# Substitutions in a minibinder against a DinB superfamily protein

The target was a DinB superfamily protein from Bacteroidota.

Target sequence: MPLNRTETQILRKHLIESLSGEKAHITFERVVADFPLNAINKKVAGIPHSPWDLVEHMRLAQRDIIDFIQNPNYREMKWPDDYWPNAETDTKTWNESIEGFMADRNALIRLIEDNSINLFAPIAHVPDYTIFREIIIMANHHSYHTGQLLYLKRVFKS

Starting binder: GFSREMVYDLYLKVLEIVKEARREKKSSEEIRRLIKEAAREVLEKHKEEKGDPDLNDEKLEELKELALFVARRELIFVDDEAEYNL

This is the structural model for those sequences.
């Protein structure tokens, strides 16, 4: 049976909440707030990604999912190299990456809020590849890397 | 294109192959081989069951490409350090 209007509104609300993770953990924007700028390119022994690597990876991954959802001429990025930065960054680019990630997350929120969009529409003619599925993946990905970023922040602030 | 039922069958086979390949740390070459064989198996199954004369060698190559696309989608993000050349 299809979801009624109230059930659909509840579903969309919880999807939006999952993108920030605010019901379950500290948000990305709180983790990056006052991040020690002298540490954005630093790596901890045994951990292969700097804070910069993680932030830019989160932006690139989200861009890929948005492009997959929205672009009828979607062209695949190549895993892993296209999903990670290949150089250290400066403060300006660090801030631009954060701003880009936040802007793109807001675009996903607006997509979810648009009741005319069928979240169960298939992408690329694969029935299981729905907009809903991609949003769930993105929410999990945000939470996973926000957690990694938080732990690096704590290491570098200690 | 391909019927919804055929694509779903393919998706399920590819998903199992990817899950096993990650557990066993299979090479990209082995994964490609398994994915392409899965496409052949799905095509042959649906060709026999539906008797569809349009399911030919050109369609097999299309189905292999779709299967590889699905495999690539299922492998991105999962291991930050893994590289797959499918």
């Amino acid at each position: 049976m299809p979801l009624n209007r109230t059930e659909t509104q509840i579903l969309r609300k919880h999807l939006i909440e999952s993108l920030s993770g605010e019901k379950a953990h500290i948000t990305f924007e709180r983790v990056v707030a006052d991040f020690p700028l002298n540490a954005i390119n630093k790596k901890v022994a045994g951990i292969p990604h700097s804070p910069w690597d993680l932030v830019e990876h989160m932006r690139l991954a989200q861009r890929d999912i948005i492009d997959f959802i929205q672009n009828p001429n979607y062209r695949e990025m190549k895993w892993p190299d296209d999903y990670w930065p290949n150089a250290e960054t400066d403060t300006k680019t660090w801030n631009e990456s954060i701003e880009g990630f936040m802007a793109d997350r807001n675009a996903l929120i607006r997509l979810i809020e648009d009741n005319s969009i069928n979240l169960f529409a298939p992408i690329a003619h694969v029935p299981d590849y729905t907009i809903f599925r991609e949003i769930i993946i993105m929410a999990n990905h945000h939470s996973y890397h926000t957690g990694q970023l938080l732990y690096l922040k704590r290491v570098f602030k200690s | 294109g391909f019927s919804r039922e055929m694509v779903y069958d393919l998706y399920l086979k590819v998903l199992e192959i990817v899950k096993e390949a990650r557990r066993e740390k299979k090479s990209s070459e082995e994964i490609r081989r398994l994915i392409k064989e899965a496409a052949r198996e799905v095509l042959e199954k649906h060709k026999e069951e539906k008797g569809d004369p349009d399911l030919n060698d050109e369609k097999l190559e299309e189905l292999k490409e779709l299967a590889l696309f699905v495999a690539r989608r299922e492998l991105i993000f999962v291991d930050d350090e893994a590289e797959y050349n499918l």

All structures and binding changes here were predicted by computation, not measured.

## 1. V70→E, E74→Q, D80→G

This mutant was predicted to weaken binding greatly relative to the starting design, which remained the incumbent. On binder helix 3, V70 had packed against target Y129, while E74 hydrogen-bonded to that tyrosine and paired with target R133. Loop residue D80 had rested on target W84. The mutant could not be placed reliably, though burying a charge at 70 and neutralizing 74 could both be costly.

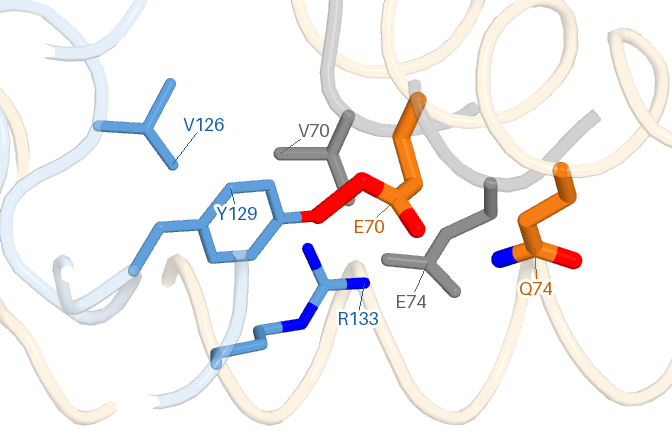
V70→E and E74→Q near target V126, Y129 and R133, with old side chains gray, new ones orange and target residues blue. Dashes in these pictures mark polar contacts in a single prediction; the text goes by what most predictions agree on, which may be fewer bonds.

## 2. F69→M, L75→Y, D80→E

These substitutions were predicted to be severely damaging. The ring of binder F69, on helix 3, had lain against target F68, E76, A124 and Y129, a surface that flexible methionine may fill less well. L75 had no steady contact, and D80→E lengthened the acid beside target W84. No trustworthy complex emerged to separate their effects.

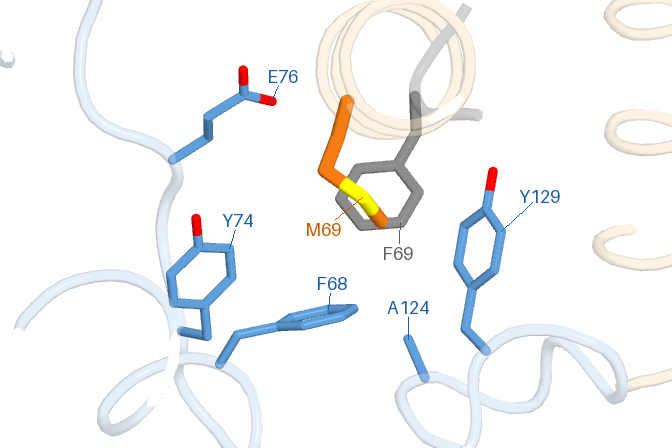
F69→M beside target F68, Y74, E76, A124 and Y129.

## 3. Y8→R, K19→I, K47→R

Together these were predicted to boost binding, and the mutant became the incumbent. On binder helix 1, Y8 had made no steady contact, whereas arginine packed on target P127 and formed a salt bridge with D128. Binder positions 19 and 47 stayed off the interface, so the new charge pair is the likeliest explanation, although it was not isolated. The backbone of binder D79 also gained a hydrogen bond to target W79.

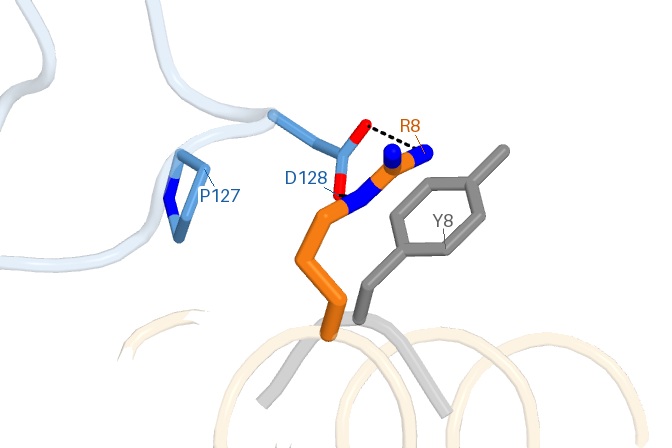
Y8→R beside target P127 and D128.

## 4. E83→K, Y84→M

Binding was predicted to diminish with this pair in the binder's C-terminal loop. E83 had paired with target K78 and packed on P80; lysine lost the salt bridge and only grazed the proline, as might be expected of like charges brought together. Binder position 84 remained peripheral, while D79 and D80 lost their holds on target W79, H49 and W84.

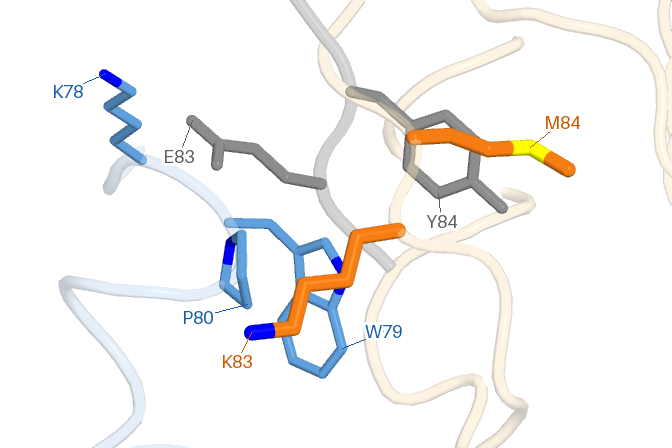
E83→K and Y84→M near target K78, W79 and P80.

## 5. Y11→T, L66→F, I76→W

The model predicted much weaker binding for this mutant. On binder helix 1, threonine kept Y11's contact with target D128 but no longer reached Y129. Binder F66 was marginal, like the leucine before it. In the binder's loop, W76 extended beyond isoleucine's partner, target W79, to A61 and Y83, while binder F77 lost A61. The indole may have crowded its neighbor.

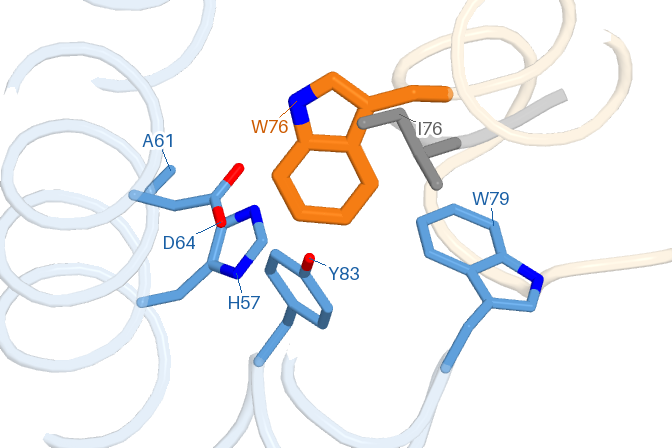
I76→W among target H57, A61, D64, W79 and Y83.

## 6. R4→W, I76→W, D79→M

This combination was predicted to be highly damaging. On binder helix 1, W4 kept arginine's contact with target P127 and added P122. Binder M79 packed on target W79, replacing a backbone hydrogen bond. Binder W76 again reached target A61 and Y83, while F77 lost target A61 and W79. The repetition suggests that extra bulk at 76 disturbs the seating of F77.

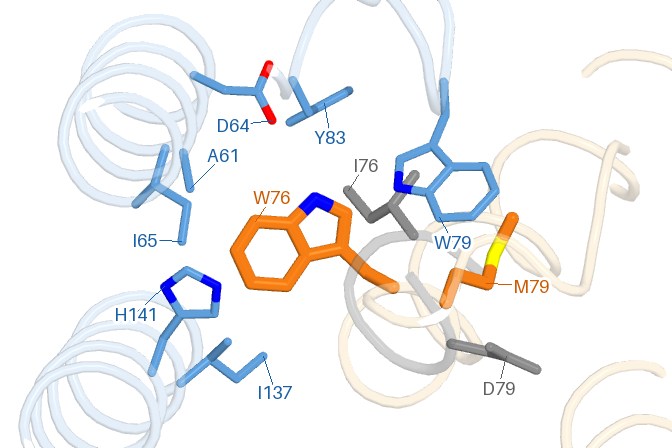
I76→W and D79→M near target A61, D64, I65, W79, Y83, I137 and H141.

## 7. R8→Y, D54→S, E83→P

These changes were predicted to weaken binding. Restoring binder Y8 removed the salt bridge to target D128, though binder Y11 gained a hydrogen bond there. Binder P83 still packed on target P80 but could not pair with K78, and position 54 remained out of contact. Losing the charge pairs plausibly contributed, as did lost loop contacts at binder D79 and D80.

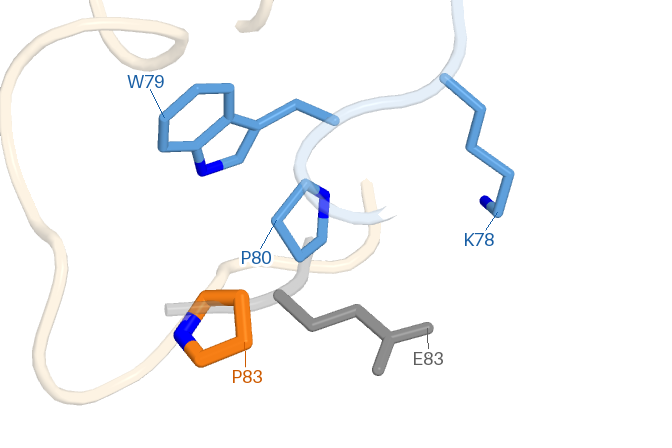
E83→P near target K78, W79 and P80.

## 8. D54→S, L66→F

This pair was predicted to be advantageous and was carried into a new incumbent. Binder S54, in a loop, made no steady contact, and F66, on helix 3, merely brushed target H125 and P127, where leucine had brushed V126. The larger changes were indirect: binder R4 gained a salt bridge to target D128, and F69 settled against H125 and V126, while V70 lost its backbone hydrogen bond to target Y129. A small reseating may explain the gain, but neither substitution can take sole credit.

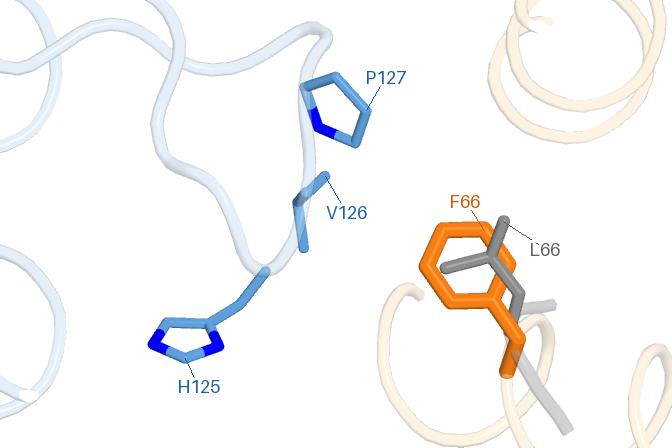
L66→F beside target H125, V126 and P127.

## 9. M6→I, E83→P

The prediction for this mutant was diminished binding. Position 6, on binder helix 1, was off the interface before and after. E83 had no steady partner in the current incumbent, and proline brought packing against target W79 and P80. However, binder D79 lost its hydrogen bond to target Y144, so stiffening the loop may have traded one interaction for another.

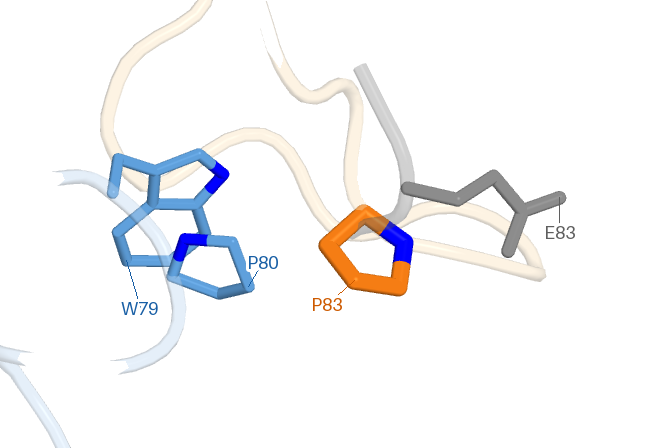
E83→P beside target W79 and P80.

## 10. Y11→K, D79→A, A82→E

Binding was predicted to weaken sharply with these substitutions. Binder K11 retained tyrosine's packing on target D128 and Y129 and formed a salt bridge with D128, but binder R4 lost its own, perhaps through competition. Binder A79 still packed on target Y144, hydrogen-bonding through its backbone, and E82 found no partner. These modest contact changes do not fully explain so large a drop.

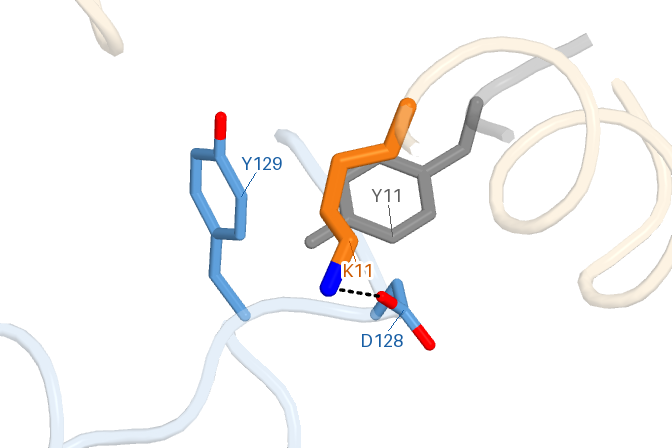
Y11→K beside target D128 and Y129.

## 11. R8→K, F77→Q, D79→N

This mutant was predicted to diminish binding greatly. Binder F77 had filled a pocket lined by target A61, I65, W79, Y83, I137 and H141. Glutamine kept only I137 and hydrogen-bonded to target R133 and E134, while binder V78 moved onto target A61 and H141. Binder N79 exchanged target Y144 for W79, and K8 preserved the bridge to D128. Removing the ring from a largely hydrophobic pocket was probably the main cost.

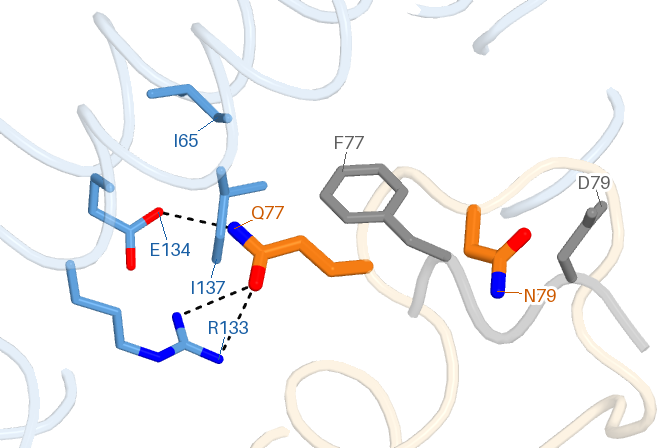
F77→Q and D79→N near target I65, R133, E134 and I137, with the old binder laid onto the new pose.

## 12. R4→K, R8→G, F69→N

The model predicted this set to be very damaging. Binder R4 and R8 had both paired with target D128; lysine kept the charge with less reach, while glycine removed it and could loosen helix 1. Asparagine replaced the binder ring that had packed on target F68, Y74, E76, H125 and V126. The mutant's placement was too uncertain to assign new contacts.

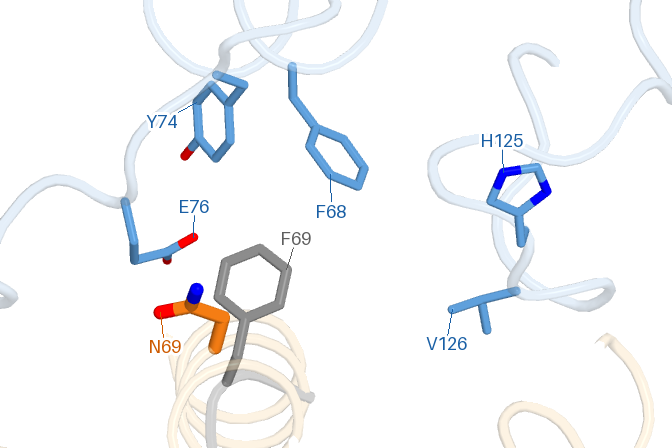
F69→N among target F68, Y74, E76, H125 and V126.

## 13. F66→Y, F69→H, R72→E

Far weaker binding was predicted here, too. All these substitutions lay on binder helix 3: Y66 added a hydroxyl at the rim, H69 offered a smaller, more polar ring, and E72 reversed the charge that had paired with target E76. Repulsion and poorer packing are both plausible, but there was no dependable model of the complex to check.

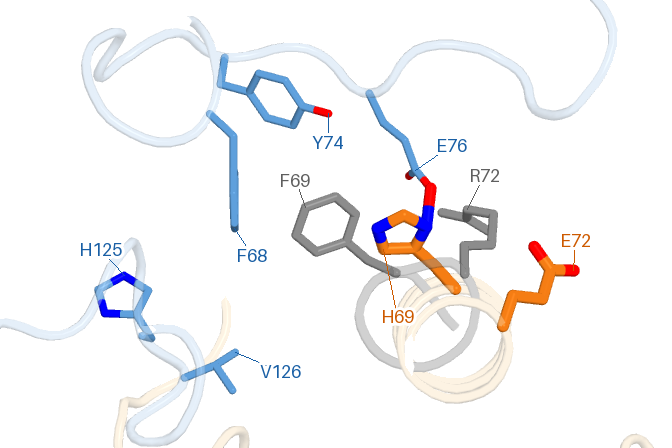
F69→H and R72→E near target F68, Y74, E76, H125 and V126.

## 14. E37→K, E83→P

This pair was predicted to be damaging. Position 37, on binder helix 2, made no steady contact with either charge, and binder P83 again packed on target W79 and P80. Elsewhere, binder R4 lost its bridge to target D128, V7 left P127, and F69 shifted from H125 to A124. Why these distant contacts moved was unclear.

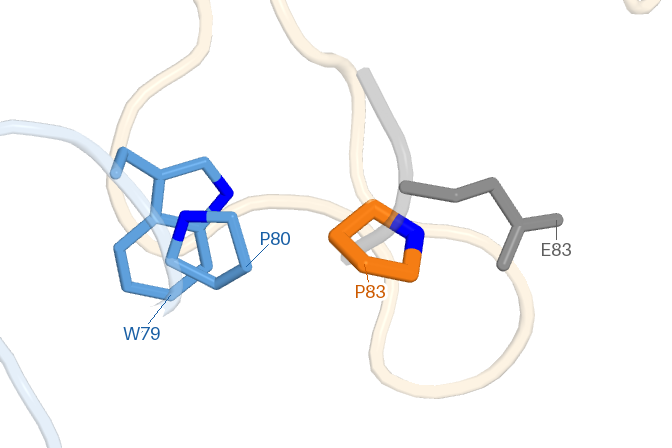
E83→P next to target W79 and P80.

## 15. V70→Y, F77→I, Y84→F

These substitutions were predicted to weaken binding substantially. Binder Y70 packed on target V126 as valine had, and F84 remained marginal beside target W79. Binder I77, however, gave up phenylalanine's pocket contacts and only skimmed target I137, while R4 lost target P127 and D128. Taken with the glutamine mutant, this suggests that the pocket needs a ring's size and shape as well as hydrophobicity.

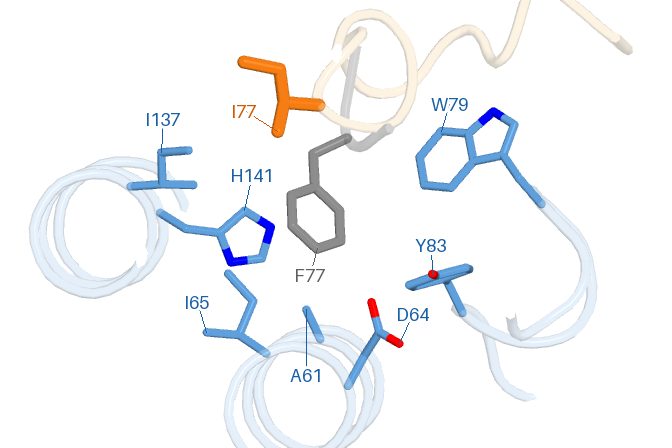
F77→I among target A61, D64, I65, W79, Y83, I137 and H141.

## 16. R4→M, R72→E, D79→S

The model predicted a steep loss of binding for this mutant. Binder M4 could not pair with target D128, E72 put an acid where arginine had met target E76, and S79 shortened the residue that had hydrogen-bonded to target Y144. As with the earlier R72→E mutant, no credible binding mode emerged, consistent with repulsion but not isolating it.

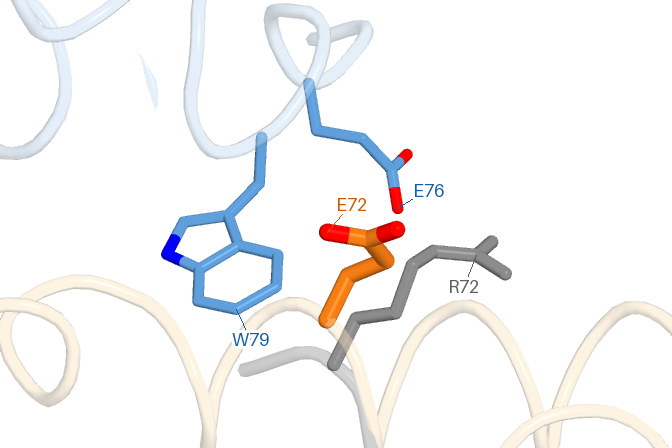
R72→E near target E76 and W79.

## 17. R4→L, F66→Y

This pair was predicted to be strongly damaging. Binder L4 lost arginine's salt bridge to target D128 and scarcely reached P127. Binder Y66, like phenylalanine, made only glancing contacts, now along target H125 to D128. The lost charge pair is the more evident explanation, though a cost from the added hydroxyl cannot be excluded.

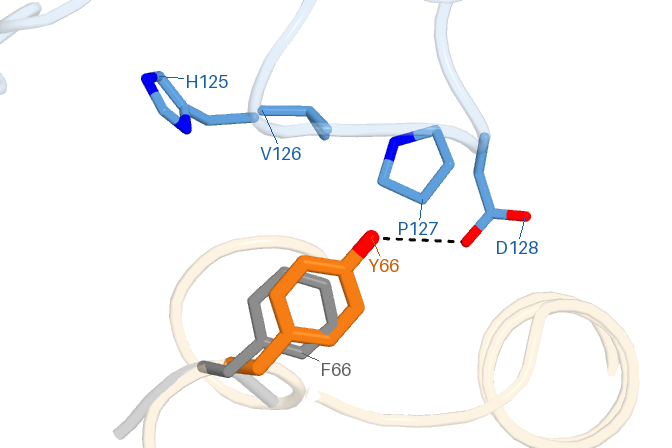
F66→Y beside target H125, V126, P127 and D128.

## 18. M6→I, S27→P, E83→P

This mutant was predicted to strengthen binding and replaced the incumbent. Binder I6 and P27 made no steady target contact. Binder P83 packed on target W79 and P80, the Y84 backbone gained a hydrogen bond to W79, and D79 kept its bond to target Y144. Only S27→P distinguished this from mutant 9, so that loop proline appears to have tipped the balance. It may stiffen the binder, but no contact of its own explains the effect.

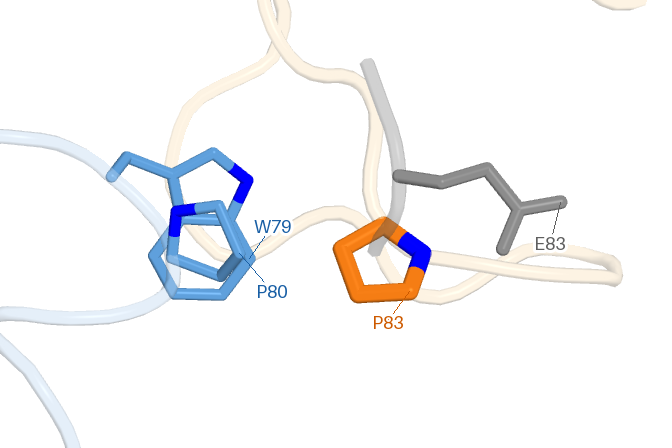
E83→P alongside target W79 and P80.

## What this target wants from a binder

Mutant 18 was the best overall, with a confidently modelled interface and predicted binding far stronger than the starting design's. It carried M6→I, Y8→R, K19→I, S27→P, K47→R, D54→S, L66→F and E83→P.

Final binder: GFSREIVRDLYLKVLEIVIEARREKKPSEEIRRLIKEAAREVLEKHREEKGDPSLNDEKLEELKEFALFVARRELIFVDDEAPYNL

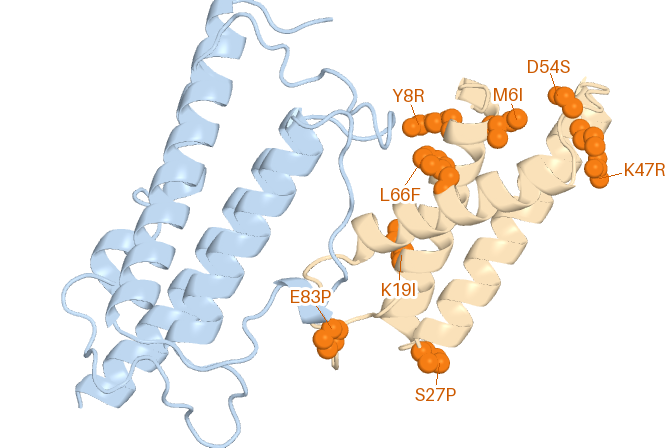
The final complex, with the target pale blue, the binder pale orange and side chains that differ from the start as orange spheres.

The predictions favor phenylalanine at binder 77, filling the pocket around target I65, I137 and H141, and at binder 69, against target F68, Y74, H125 and V126. On helix 1, they favor arginines at 4 and 8 facing target D128, with Y11 against target Y129.

On binder helix 3, the favored charges complement the target's: R72 meets target E76, E74 meets R133, and R73, which was never varied, meets D64 and E134. Binder V70 supplies compact packing on target V126. In the binder's final loop, the predictions favor moderate bulk at 76 and aspartate at 79 for target Y144; proline at 83 appeared in an improved design only alongside S27→P.

They disfavor replacing either anchoring phenylalanine or R4, reversing the charge at 72, and putting tryptophan at 76. Because these substitutions came in groups, the pattern across mutants is firmer than the case for any one residue.